# A minibinder against a Longimicrobium protein

The surface that this binder covered was mostly helical, with a few loop residues and a small hydrophobic patch among many charged side chains. It belonged to a putative nucleic acid-binding protein from Longimicrobium.

Here is the target: MSNYVIDTQLYVRAIRNRAEYEKLRAFTSAFSPSVYLCSVVAQELLAGSRPEEKRELMRTYIEPFEDLGRTVVPTHWEWRKAGTVLNGLRARGYTITAAFTNDVLIACTANQIGAEVIHDNFRDYHAIQQLVRFRHRTGYPTRDAEAAAPTAG

And here is the 71-residue starting binder: DLFDRIRARARRIRADADASFDKRLERIAEWVADVEAEVGDGGDDKALGFLQLLADFMTADIEQERRRRRR

Predicted starting complex, target first:
């Protein structure tokens, strides 16, 4: 079974929209043992939170992962790789923003644990994928799609 | 508060390392059922999400430990 890292924007949507929360909840209900919180995602969530969201954010979206050792953090090697990727993106004419920099770090850090990045920003993650091997997808996988995946034997 | 009680019971279940794997899994199931009964239909669905994540992580840790000991 794959490991997964959920991109920041999907958590933000879940905090602010009931239908998006239900999608996140259905996914974690089926896949949670394989879901990790990337520390880059955590810092974006905290930095972007509204005052009224802070308690829910900590209790629902950060503390469970911290409490049970389900966080992943960039090491020096992920930071170094991110620098190389950002240089390559700039050379290809992309404008490097803080948000794009964080996406690169998320991709490199997810790769540390073989995780697929779940997002709703195909353009940016596809661009990053041209410069570093990692897996990403738009939207949450379902149990039926994963059960249908081919096996080697 | 409910979140604090959920965490406290999670800690108590995790602290009893002498219990068998099956007993610990049973305690997790009882804990989940107790919280779901307390919250009820239309209750605090964020607390239920918190519960489910903790329970799933704890179950996965127990199953991983069980696999290691079979070697």
């Amino acid at each position: 079974m794959s490991n997964y890292v959920i991109d920041t924007q999907l958590y933000v949507r879940a905090i602010r929209n009931r239908a998006e929360y239900e999608k996140l909840r259905a996914f974690t209900s089926a896949f949670s043992p394989s879901v990790y919180l990337c520390s880059v995602v955590a810092q974006e969530l905290l930095a972007g939170s509204r005052p009224e969201e802070k308690r829910e954010l900590m209790r629902t979206y950060i503390e469970p992962f911290e409490d049970l050792g389900r966080t992943v953090v960039p090491t020096h090697w992920e930071w170094r790789k991110a620098g190389t990727v950002l240089n390559g993106l700039r050379a290809r004419g992309y404008t490097i923003t803080a948000a794009f920099t964080n996406d690169v770090l998320i991709a490199c850090t997810a790769n540390q644990i073989g995780a697929e990045v779940i997002h709703d920003n195909f353009r940016d993650y596809h661009a990053i994928q041209q410069l570093v091997r990692f897996r990403h997808r738009t939207g949450y996988p379902t149990r039926d799609a994963e059960a249908a995946a081919p096996t080697a034997g | 508060d409910l979140f604090d009680r959920i965490r406290a019971r999670a800690r108590r279940i995790r602290a009893d390392a002498d219990a068998s794997f099956d007993k610990r899994l049973e305690r997790i199931a009882e804990w989940v059922a107790d919280v779901e009964a307390e919250v009820g239909d239309g209750g605090d669905d964020k607390a239920l999400g918190f519960l489910q994540l903790l329970a799933d992580f704890m179950t996965a840790d127990i199953e991983q430990e069980r696999r290691r000991r079979r070697r």

Every structure and binding outcome here was computed, and none was measured. In each trial, a script swapped binder residues in the working design, meaning the best one so far.

## The hydrophobic patch and its flanks

Trial 1 was F50L, in the binder's third helix, where phenylalanine rested on target P64. Carrying leucine, the binder was about unchanged in predicted binding, so the starting design stayed. Leucine still reached P64, which suggests that the ring was dispensable.

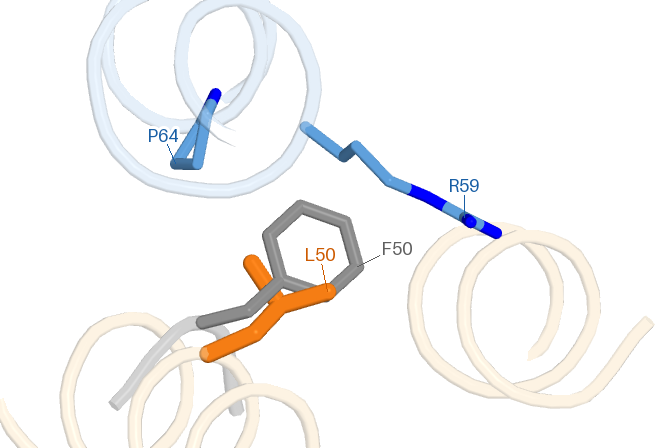
F50L, with the old side chain gray, the new one orange, and target R59 and P64 blue. The close-ups each come from a single predicted structure, whose polar contacts are dashed; some don't hold up in repeat predictions, and the text doesn't count them.

Trial 2 paired F3R, in the first helix, with K46M, in the third. F3 had leaned on target R59, while K46 touched target Y21 and formed a salt bridge with E56. The pair produced far looser predicted binding and was dropped. Neither new residue could be placed reliably, so contacts offered no explanation.

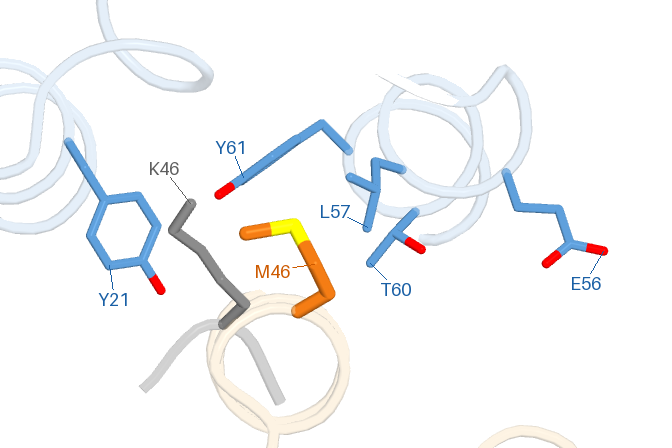
K46M near target Y21, E56 and T60.

Trial 3 combined F3Y, at that same R59 contact, with D45Y. The third-helix aspartate had bridged to target R18 and made a backbone hydrogen bond with Y21, but sat near the target's acidic E22. The prediction came back improved, and both swaps entered the working design. Y3 still met R59, and Y45 lay against R18 and Y21. Trading charge repulsion for packing may have helped, though neither swap can be credited separately.

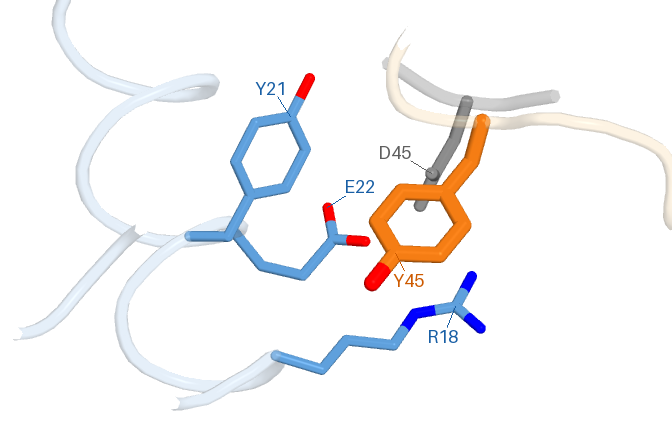
D45Y beside target R18, Y21 and E22.

## Around target P64 and L68

Trial 4, L54Y, replaced a third-helix leucine that touched target P64 and L68. The swap seemed to help predicted binding, and it was kept. Tyrosine preserved both contacts and also packed against target D67 and hydrogen-bonded to it. A ring with a polar tip probably suited this border between oily and charged surface.

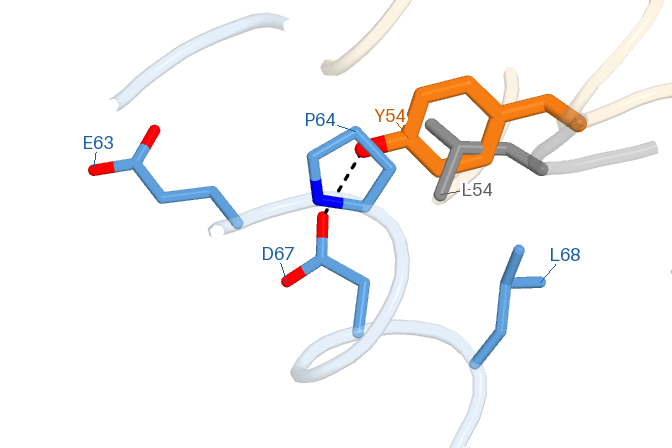
L54Y with target P64, D67 and L68.

Trial 5 was F57L, a turn farther along, where phenylalanine nestled among target T28, S32, P33, L68 and R70. With leucine, the binder was greatly impaired in modelled binding, so F57 stayed. Leucine touched target P64 and F65 but gave up T28 and P33. Apparently it could not span this site as the broad ring did.

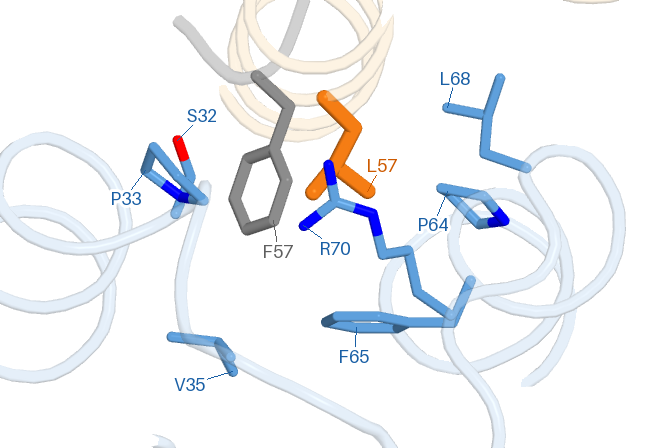
F57L among target S32, P33, F65, L68 and R70.

Trial 6, Y54S, changed the tyrosine lying across target P64, D67 and L68. Compared with the working design, it gave looser predicted binding and was set aside. Serine only grazed P64 and L68 and made no bond to D67, presumably because it was too short.

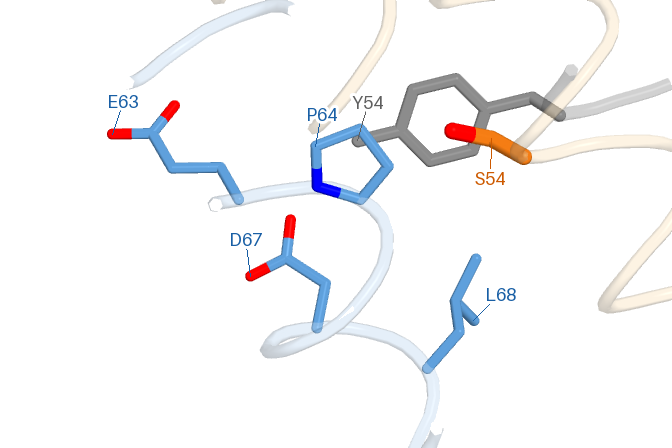
Y54S facing target P64, D67 and L68.

## The polar borders of the patch

Trial 7 brought together R7F and A60L. In the first helix, R7 had formed salt bridges with target E63 and D67; in the third, A60 touched target P33. The computed verdict was much weaker binding, and neither swap was kept. There was no trustworthy pose to inspect, so lost charge pairing and crowding at P33 remained guesses.

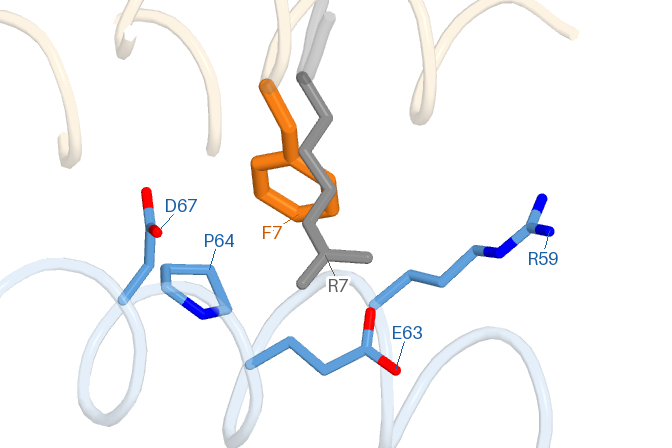
R7F near target E63 and D67.

Trial 8 joined Q52Y with Y54H. Q52 had hydrogen-bonded to target S29, and Y54 covered target P64, D67 and L68. The pair appeared to hurt predicted binding and was discarded. Histidine retained those partners, including the D67 hydrogen bond, while Y52 left S29 for target R25. Either the missing S29 bond or the smaller ring at 54 could have been responsible.

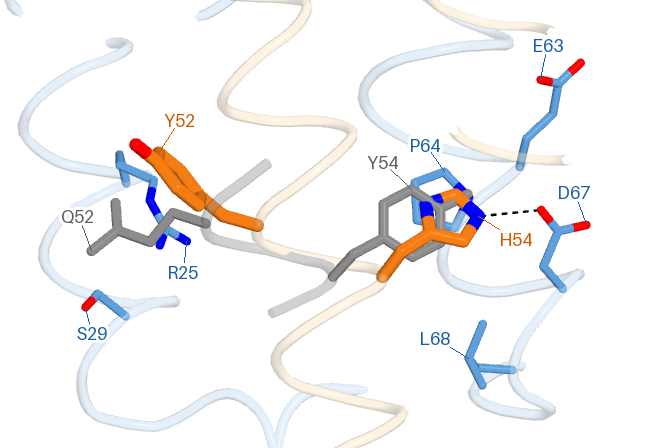
Q52Y and Y54H with target R25, S29, P64 and D67.

Trial 9, Y54V, returned to the tyrosine on target P64, D67 and L68. Carrying valine, the binder was predicted to bind far less well, so tyrosine remained. Valine reached only P64. Its short reach and poor fit to helices may both have mattered, although the contacts did not explain why it fared worse than serine.

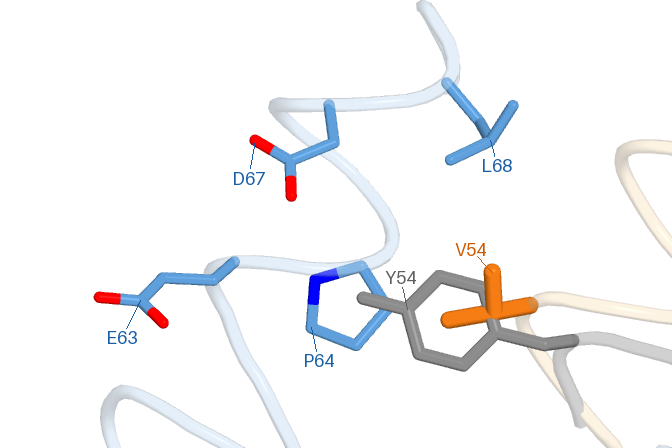
Y54V alongside target P64, D67 and L68.

## Along target R59, T60 and Y21

Trial 10 was Y3N, where the binder's ring now rested on target R59 and T60. It produced looser modelled binding than the working design and was rejected. Asparagine hardly reached either residue, and binder D1 lost its salt bridge to R59. A ring probably offered more surface to that long arginine side chain.

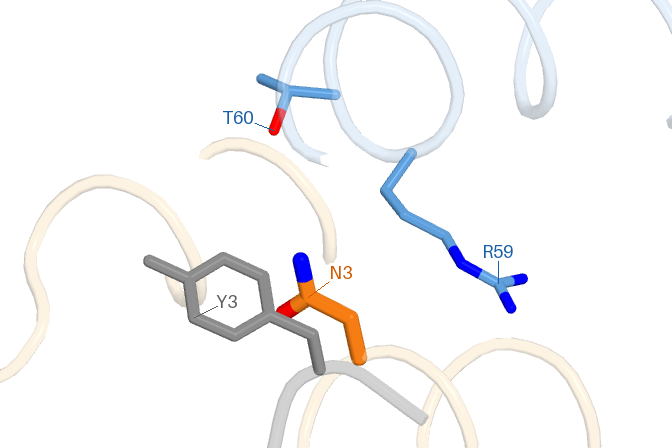
Y3N next to target R59 and T60.

Trial 11 combined Y45W and K46V. Y45 had lain against target R18 and Y21; K46 had hydrogen bonds with target I15 and Y21 and a salt bridge with E56. The prediction was sharply weakened binding, and both swaps were dropped. Tryptophan spread over target A14 through R18 as well as Y21, while valine touched target I15 and T60. Losing the lysine's polar bonds may have outweighed that wider coverage, but the swaps were not tested apart.

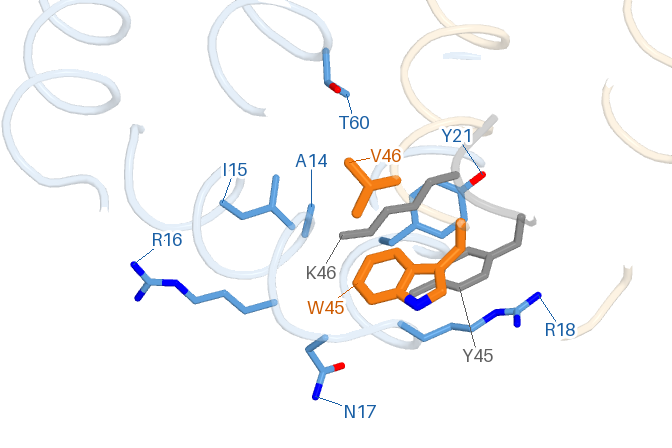
Y45W and K46V with target I15, R18, Y21 and T60.

Trial 12 was F50T. By now, F50 sat against target T60 and P64 and made a backbone hydrogen bond with Y21. The swap seemed to help in the model, and it joined the working design. Yet threonine merely brushed target Y21, R59, T60 and P64, so new contacts did not explain the gain. Like the earlier leucine, it suggested that this position had no need of bulk.

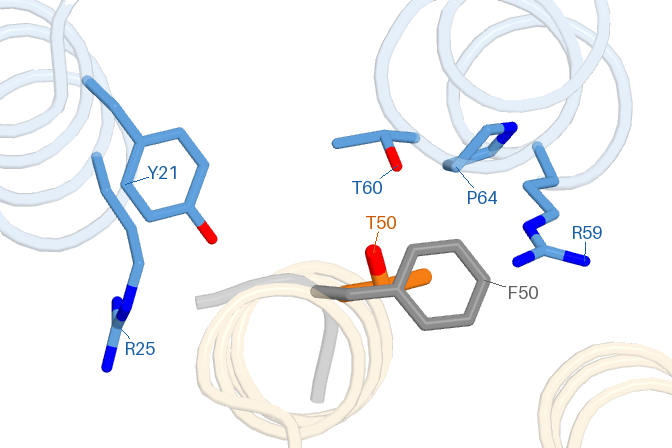
F50T amid target Y21, R59, T60 and P64.

## The acidic edge at target E63 and D67

Trial 13, R7Y, replaced the arginine that lay against target E63 and D67 and formed salt bridges with both. With tyrosine, the binder was impaired in predicted binding, and R7 stayed. The ring settled on target R59 and hydrogen-bonded to its backbone, probably a poor exchange for a positive charge beside acidic residues.

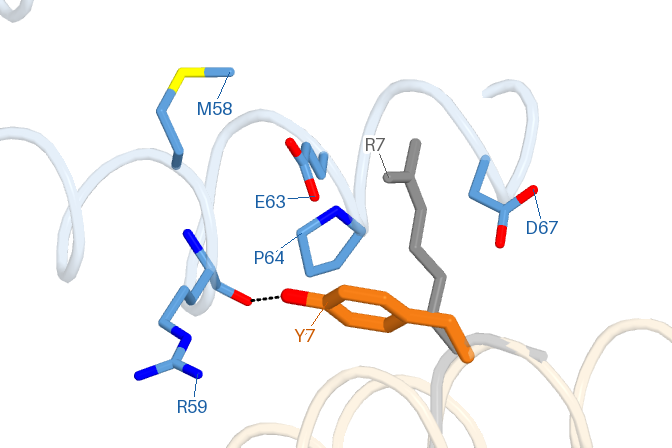
R7Y near target R59, E63 and D67.

Trial 14 repeated R7Y at those salt bridges and added Y54N, at the contact with target P64, D67 and L68. Together they produced far looser computed binding and were discarded. Y7 touched target R59, E63 and P64 without pairing charges, and N54 held only L68. Since R7Y alone had cost less, losing the ring at 54 likely added to the damage.

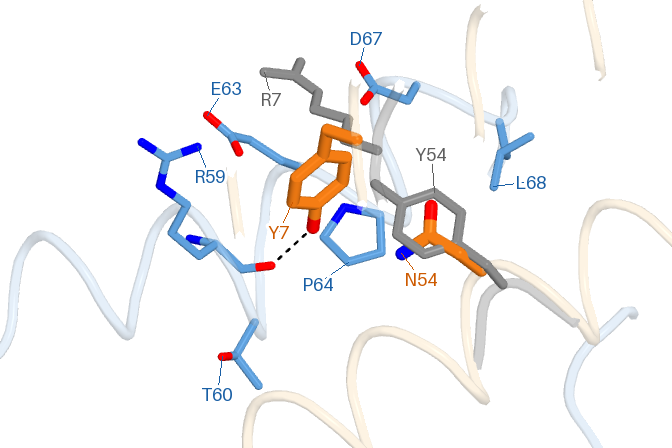
R7Y and Y54N with target E63, P64, D67 and L68.

Trial 15 made R11K and R14I in the first helix. R11 had no consistent partner, whereas R14 touched target L68 and hydrogen-bonded to the backbone of D67. The model's call was improved binding, and both swaps were carried forward. K11 now rested on D67, while I14 only skimmed D67 and L68. Lysine may have suited that acidic neighbor, but we cannot tell which swap mattered.

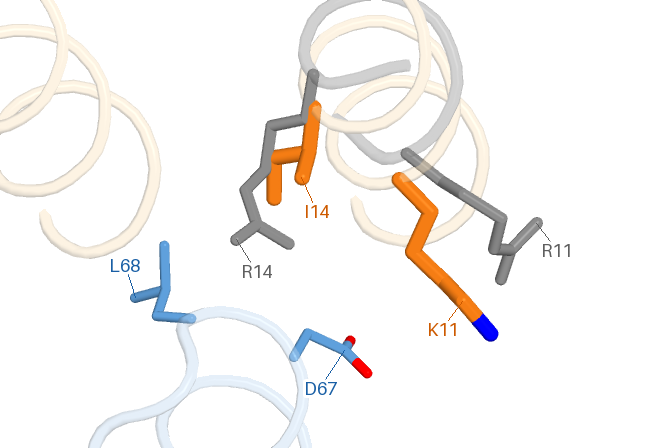
R11K and R14I beside target D67 and L68.

Trial 16 paired R7N with D61N. R7 had bridged to target E63 and D67, and D61, in the third helix, to target R70. The change appeared to hurt predicted binding badly and was not kept. N7 hydrogen-bonded to E63, and N61 to R70 and the backbone of target L68. Neutral hydrogen bonds apparently could not replace salt bridges at one or both positions.

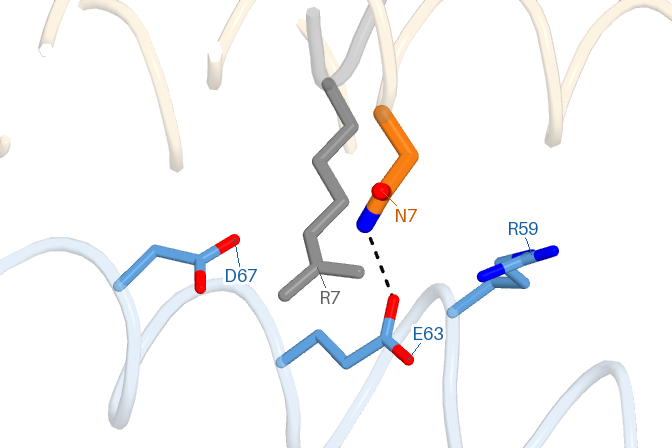
R7N with target R59, E63 and D67.

## The whole interface

The best design overall came from trial 15. It carried F3Y, R11K, R14I, D45Y, F50T and L54Y, and was predicted to bind far better than the start.

Here is its sequence: DLYDRIRARAKRIIADADASFDKRLERIAEWVADVEAEVGDGGDYKALGTLQLYADFMTADIEQERRRRRR

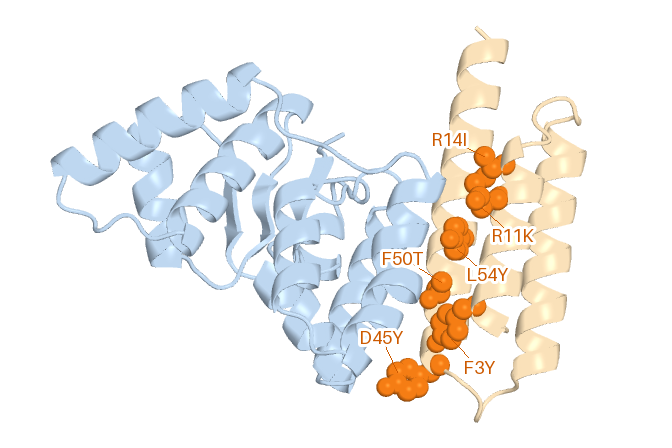
The final complex, with the target pale blue, the binder pale orange and the changed side chains as orange spheres.

So what did this target want from a binder? The predictions favored large aromatic side chains over the hydrophobic patch: phenylalanine at binder position 57, spanning target P33, F65 and L68, and tyrosine at 54, covering target P64 and L68 while bonding to D67. They also favored a ring at binder position 3, against target R59, and arginine at 7, facing target E63 and D67.

The evidence was less direct for binder K11, I14, Y45, K46, Q52, A60 and D61, because those positions changed only in pairs. The preferred models kept a ring at 45, a polar side chain at 52, a small one at 60, and charges at 46 and 61 to match target E56 and R70.

The predictions argued against shrinking the aromatic anchors or neutralizing binder R7. They did not reward bulk everywhere, though: at position 50, they preferred a small threonine that scarcely met the target.